# Side-chain requirements of a nanobody against an archaeal Toprim domain-containing protein

The target is a Toprim domain-containing protein from unclassified Candidatus Bathyarchaeota, or possibly one domain of it: MSETRKRDALERLKLLLSEVERSVDLVLVEGPRDVEALRYLGYAGEVATCNRFCVNDAELAETISSENERVLVLTDFDEEGSELNTRFSELLEHMGVTVEKAFRGEVARLMAALEVYVVEALDNVSESLSDVY

The starting binder is a nanobody of 123 residues: QVQLQESGGGLVQAGGSLRLSCTASGRTSDIDETGWFRQAPGKDREFVAAISSDGSKTDNAGSVKGRFTISRDNAKNTVYLQMNSLKPEDTAVYYCAAIVPDVGSSRVFENYWGQGTQVTVSS

In silico complex, binder last:
Amino acid sequence: MSETRKRDALERLKLLLSEVERSVDLVLVEGPRDVEALRYLGYAGEVATCNRFCVNDAELAETISSENERVLVLTDFDEEGSELNTRFSELLEHMGVTVEKAFRGEVARLMAALEVYVVEALDNVSESLSDVY
Amino acid sequence: QVQLQESGGGLVQAGGSLRLSCTASGRTSDIDETGWFRQAPGKDREFVAAISSDGSKTDNAGSVKGRFTISRDNAKNTVYLQMNSLKPEDTAVYYCAAIVPDVGSSRVFENYWGQGTQVTVSS
């Protein structure tokens, strides 16, 4: 498979994350490894994780909605992550938050071009492609 | 760093009881939540129960509600899972996990995991 296509997808993903940073108040991810991956790609905006045990999804969504108006839900693109995306998107929208679904779709497309489906894998893939230079 | 040590697993007949313990060491004052998860062979790890550091909040998975009770003893840095009315389908490796806020963030949380303890429920 073309390394050039993967490098292009990675550069587009970094640009997209810069646009996300200017456009949303918060990115919601599953856990701290996802935060690390986003930081590695240059995302400097606000991030929250949903890896809580006793704080149920509705309580977390309520806290998010009280402080944020525009949110990107960026859970993984496997079955579990897609279920979380649906659940949090519905909760947040019900509470008046604008959920940025187009950004999630663009991330999905670019991650598929990189042949990864979990957000935490992005730092390893990015590092691997950089070493080719 | 937080280290978690599970104990209390073993073999028990259906209908019996076991009490699992999870003892924390290291930066125990930073722990915000402690929970139990389990993983049966060939299945994904699933949530069992959790308790907040002050004990004010608990949650149980529907499959164990009414049978399992989570509690804590802060003086001993220990969280307990009392498992009653055990069934063969409760057979799994049980993992203790802790949630700790990441330094410099009020919204990002780290997970720490124990090694797991085997619970086997025979018919």

The site centres on a target strand, V47 to T49, and the following loop, N51 to V55. Around these lie the target's nonpolar L26, P32 and V35 and its acidic E46, E59 and E67. The nanobody pairs its CDR3 backbone with the strand and surrounds target F53 with CDR and framework side chains.

Every structure and outcome here reflects how a predictive model sees the interface, and none is a laboratory measurement. Numbering runs sequentially along each chain and follows no antibody scheme. All swaps are in the binder, and each mutant is compared with the parent sequence, meaning the best design up to that point.

## CDR3 and the CDR2 flank

R107→F + N111→L scores below the parent sequence. Binder R107 lies against target L26 and A48 and forms salt bridges with E46 and E67. Phenylalanine keeps A48 and the backbone bonds to target T49, and reaches T63, but gives up L26 and the charge pairing. Leucine at 111 trades a hydrogen bond to target N51 for contact with F53, while CDR3 loses touch with target P32. Either swap could be responsible.

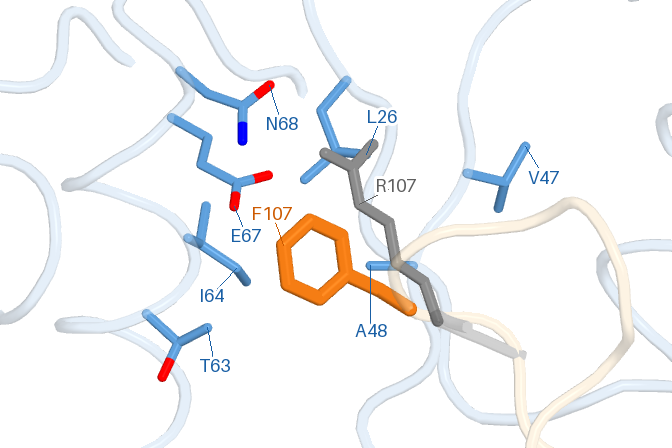
R107→F near target L26, A48, T63 and E67, with the old side chain in gray, the new one in orange and target residues in blue. Dashes in these pictures mark polar contacts in a single prediction; some don't hold up in repeat predictions, and the text doesn't count them.

Predicted affinity is far lower for G35→I + K57→F, and the complex can no longer be placed reliably. Binder G35 only grazes target F53, so isoleucine may crowd that ring. Phenylalanine at 57 also cannot replace the lysine's salt bridge to target E59.

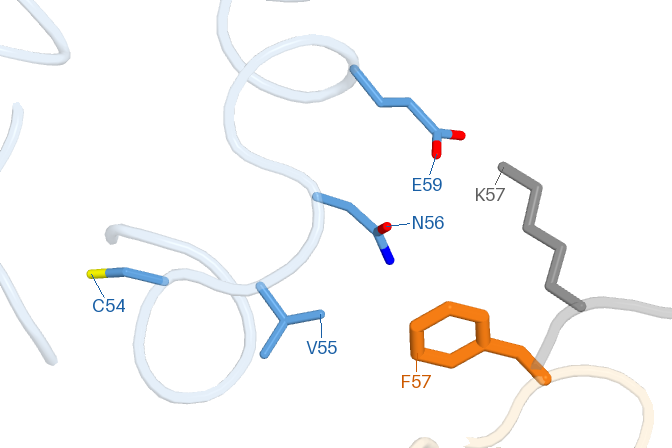
K57→F beside target C54, V55 and E59.

V108→P + F109→W is expected to reduce affinity sharply, again with no dependable binding geometry. In the parent, V108 rests against target P32, V35 and T49, while F109 covers target R52 and bonds through its backbone to T49 and N51. Proline may distort this stretch, or tryptophan may be too large.

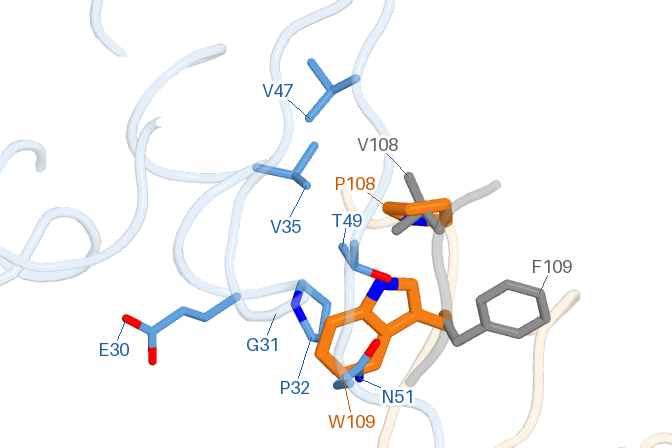
V108→P + F109→W laid onto the parent's pose, near target P32, V35, T49 and N51.

## Around target R52 and F53

E33→I alone scores far below the parent and leaves the binding mode uncertain. The glutamate forms a salt bridge with target R52, lies against F53 and C54, and hydrogen-bonds to their backbone. Isoleucine can make none of these polar interactions, which suggests that the carboxylate anchors the target loop.

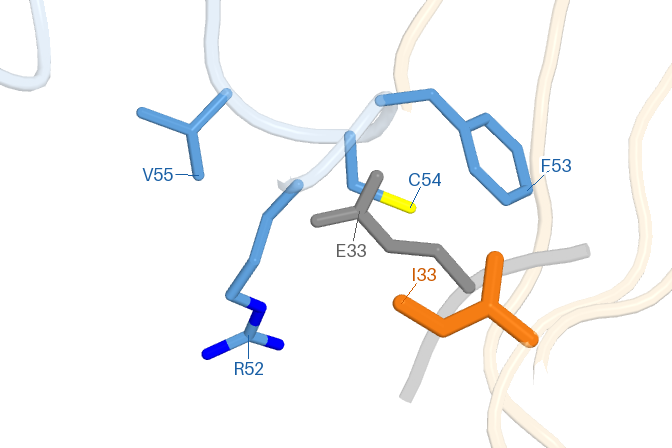
E33→I against target R52, F53, C54 and V55.

With D59→N + I99→L, predicted affinity is higher, and both swaps enter the parent sequence. Binder D59 only skims target F53, whereas asparagine, whose amide can donate a hydrogen bond, engages that residue's backbone. Leucine branches farther from the main chain than isoleucine and extends the contact from target F53 to N51 and R52. The share of each swap is unresolved.

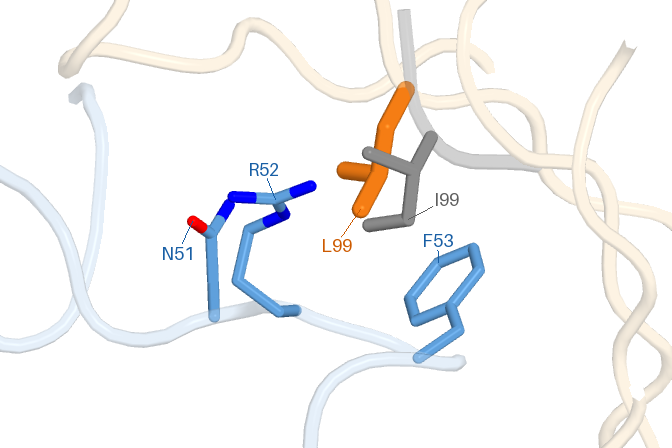
I99→L beside target N51, R52 and F53.

D32→Q leaves predicted affinity essentially unchanged and is not kept. The aspartate's salt bridge to target R52 disappears, and glutamine finds no lasting partner. This bridge appears dispensable, perhaps because binder E33 already pairs with the same arginine.

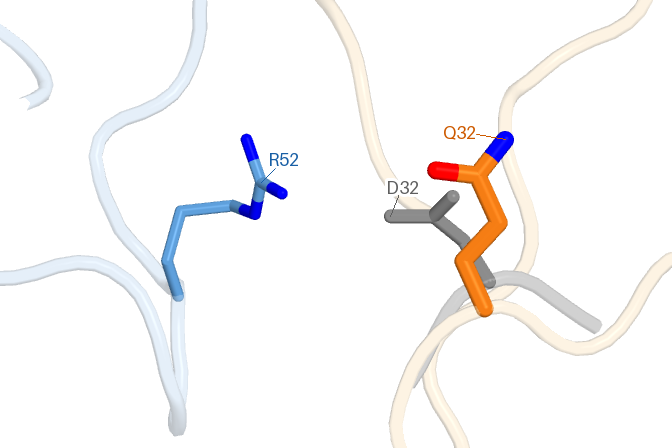
D32→Q near target R52.

A50→W + I51→V scores far below the parent, with no trustworthy model of the complex. Binder A50 sits directly against target F53, while binder I51 only brushes target C54. Tryptophan plausibly fills the space that F53 needs, although a contribution from the valine cannot be excluded.

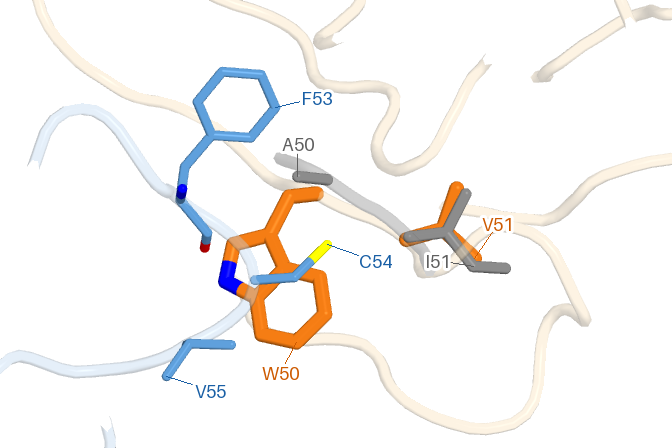
A50→W + I51→V near target F53, C54 and V55.

## The target strand and its acidic surroundings

E33→D + R107→V is expected to reduce affinity greatly. Aspartate keeps the charge at 33 but is a carbon shorter, and it loses the bridge to target R52 and the bond to the F53 backbone. Valine at 107 preserves backbone pairing with target T49 and contact with A48, but falls short of L26, E46 and E67. Lost reach at either position could explain the result.

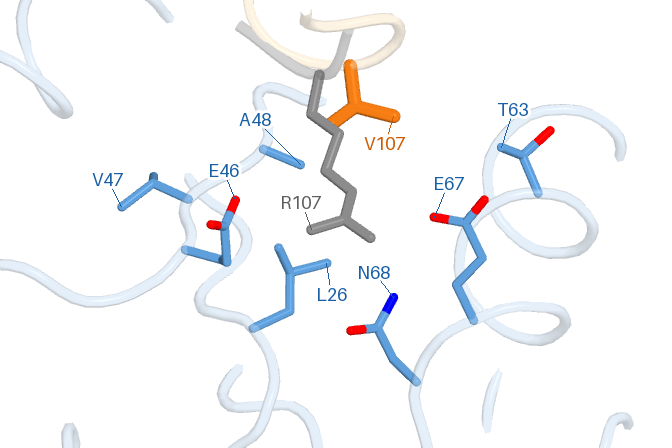
R107→V among target L26, E46, A48 and E67.

S106→R + R107→Y scores above the parent and replaces it. Binder S106 has no consistent partner, whereas arginine there takes over the salt bridge to target E67. Tyrosine at 107 lies across target L26, E46 and A48, retains the T49 backbone pairing, and hydrogen-bonds to E67 and N68. A ring tipped with a hydroxyl seems well suited to this nonpolar patch with its polar rim.

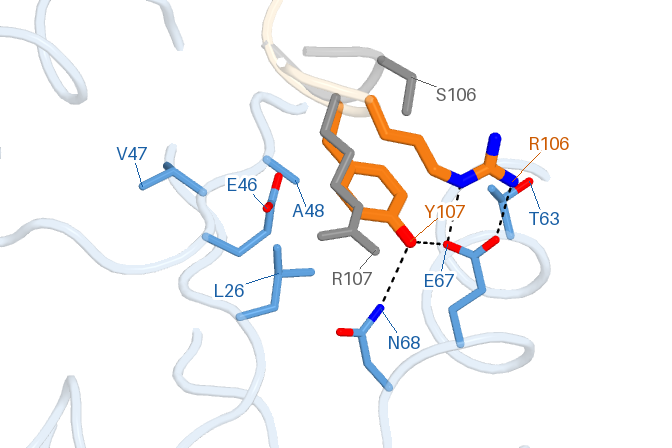
S106→R + R107→Y among target L26, E46, A48, E67 and N68.

E110→Q is expected to enhance affinity and is carried forward. Both side chains contact target P32, but the glutamate puts a negative charge close to target E36. Glutamine has nearly the same shape without the charge, so relief of repulsion is the likely cause.

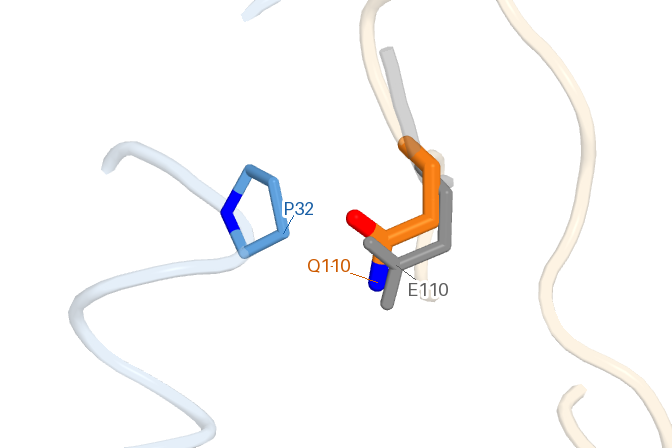
E110→Q beside target P32.

Predicted affinity is lower for E33→D + Y107→Q. Aspartate again misses target R52 and the F53 backbone. Glutamine at 107 stays against target A48 but loses the ring's contacts with L26 and E46 and the hydrogen bonds to E67 and N68. Binder R106 also parts from E67. With both regions disturbed, neither swap can be singled out.

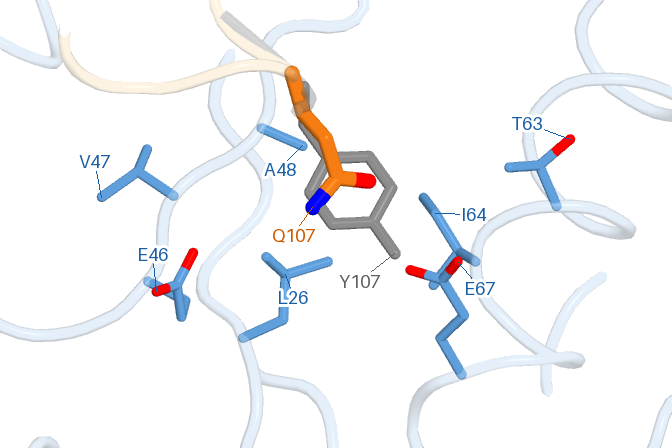
Y107→Q among target L26, E46, A48 and E67.

## CDR3 where the target strand meets the loop

F109→Y scores about level with the parent, so phenylalanine stays. Tyrosine preserves the contact with target R52 and the backbone bond to T49, and adds a backbone bond to N51. Elsewhere, binder D32 loses its salt bridge and binder E33 its close fit against target F53. The added hydroxyl appears tolerated but brings no net benefit.

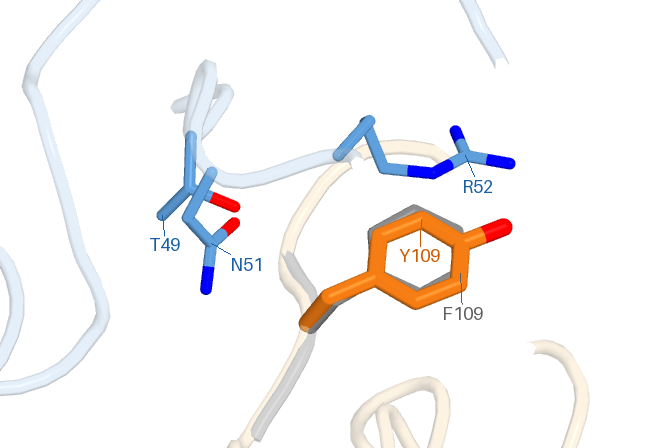
F109→Y beside target T49, N51 and R52.

For F109→T, predicted affinity is much lower. Threonine adds a side-chain hydrogen bond to target T49 but no longer covers R52. Binder D32 also loses its bridge to R52, though that loss carries no evident cost in the D32→Q and F109→Y mutants. The likelier cause is removal of the aromatic ring, whose broad face suits an arginine neighbour.

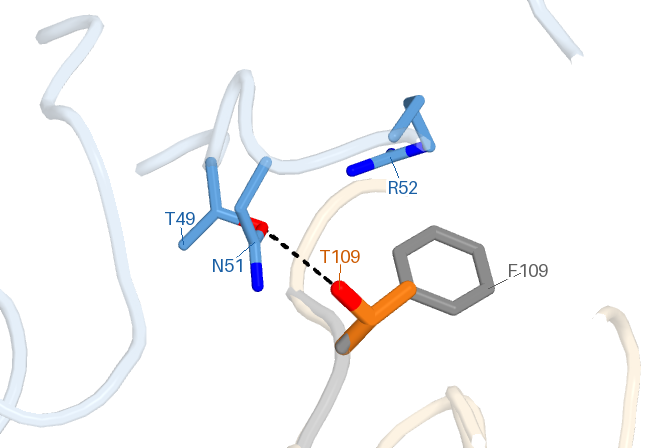
F109→T beside target T49, N51 and R52.

## CDR2 and the CDR3 contact near target E67

K57→S + Y107→V scores far below the parent. Binder K57 here pairs with target E59, leans on C54 and bonds to its backbone, whereas serine scarcely reaches C54. Valine at 107 holds the strand pairing but gives up target L26, E46, E67 and N68, and binder V108 slips from target V47. Either shortened side chain may account for the drop.

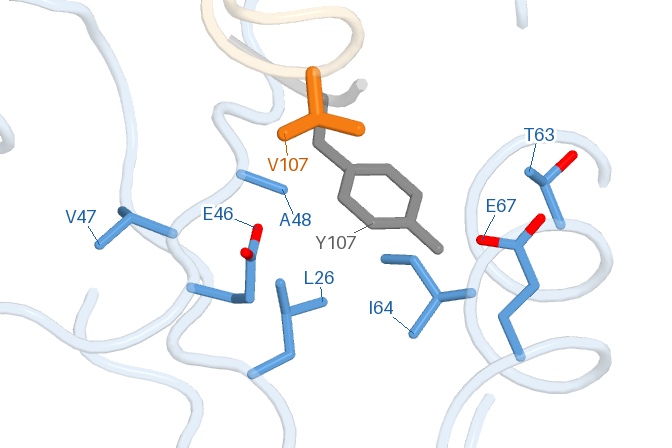
Y107→V among target L26, E46, A48 and E67.

The reversion R106→S has little effect on predicted affinity, and the parent keeps its arginine. Serine forfeits the salt bridge to target E67, and binder V108 loses contact with target V47. Because these losses are tolerated, the earlier gain from S106→R + R107→Y probably comes mainly from the tyrosine.

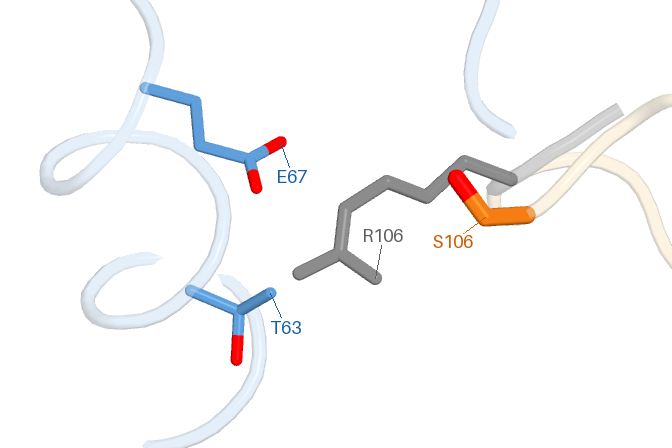
R106→S near target T63 and E67.

T34→D + A50→Y is expected to reduce affinity severely. Position 34 makes only glancing contact with target F53 before and after the swap. Tyrosine at 50 touches target C54 as well as F53, but binder N59 loses its bond to the F53 backbone. The contacts explain so large a drop only in part; crowding at 50 or a poorly accommodated charge at 34 may contribute.

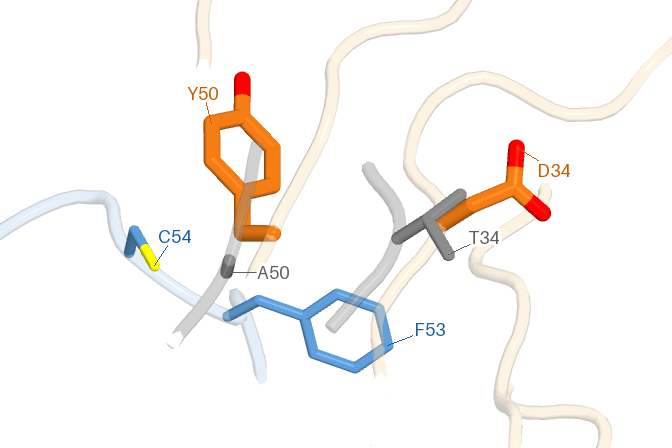
T34→D + A50→Y near target F53 and C54.

Predicted affinity is far lower with S52→A + Y107→P. Binder position 52 remains at the fringe of target C54. Proline at 107 retains target A48 and the backbone bonds to T49 but lacks the tyrosine's wider contacts. Binder R106 and V108 also lose target E67 and V47, respectively. These changes point toward the proline, although it is not tested alone.

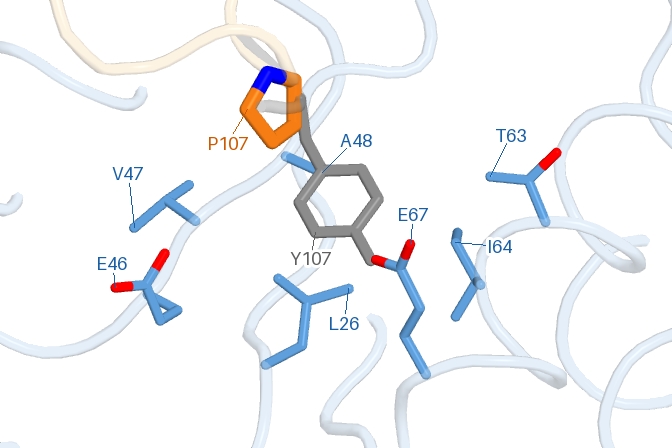
Y107→P among target L26, E46, V47, A48 and E67.

## The interface as a whole

The best design carries D59→N + I99→L + S106→R + R107→Y + E110→Q. It scores far above the starting nanobody, and its interface is predicted with confidence.

Its sequence is: QVQLQESGGGLVQAGGSLRLSCTASGRTSDIDETGWFRQAPGKDREFVAAISSDGSKTNNAGSVKGRFTISRDNAKNTVYLQMNSLKPEDTAVYYCAALVPDVGSRYVFQNYWGQGTQVTVSS

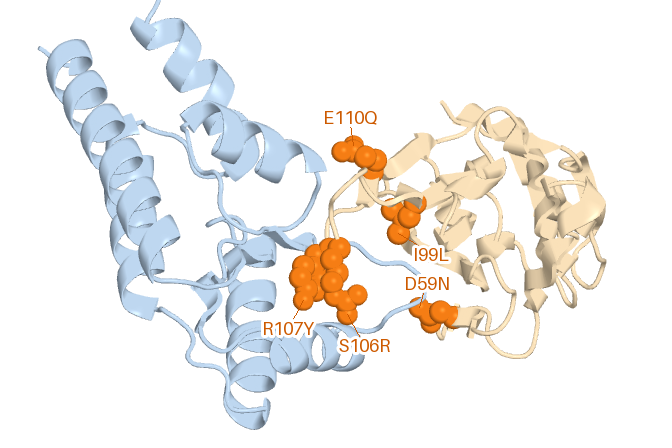
The whole final complex, with the target in pale blue, the binder in pale orange and the side chains that differ from the start as orange spheres.

At the target loop, the predictions favor a binder that encloses F53 while leaving it room. Binder F37, A50, A97 and L99 line this pocket, and N59 and L99 are beneficial as a pair. The clearest requirements, each supported by single swaps, are a glutamate at binder position 33, which reaches both target R52 and the loop backbone, and phenylalanine or tyrosine at 109 to lie against R52. Binder K57 opposite target E59 also seems worth keeping, though the evidence comes only from double mutants.

Along the target strand, the predictions favor intact CDR3 backbone pairing with T49, a tyrosine at 107 spanning the nonpolar patch and its polar rim, and a neutral glutamine at 110 near target E36. Binder V108 supplies compact nonpolar contact beside the tyrosine, while the salt bridges from binder D32 and R106 appear optional. The features to avoid are a nonpolar replacement at 33, loss of the ring at 109 and negative charge at 110. Paired swaps also argue, less directly, against bulk at 35 or 50, shorter side chains at 33, 57 or 107, and proline at 107 or 108.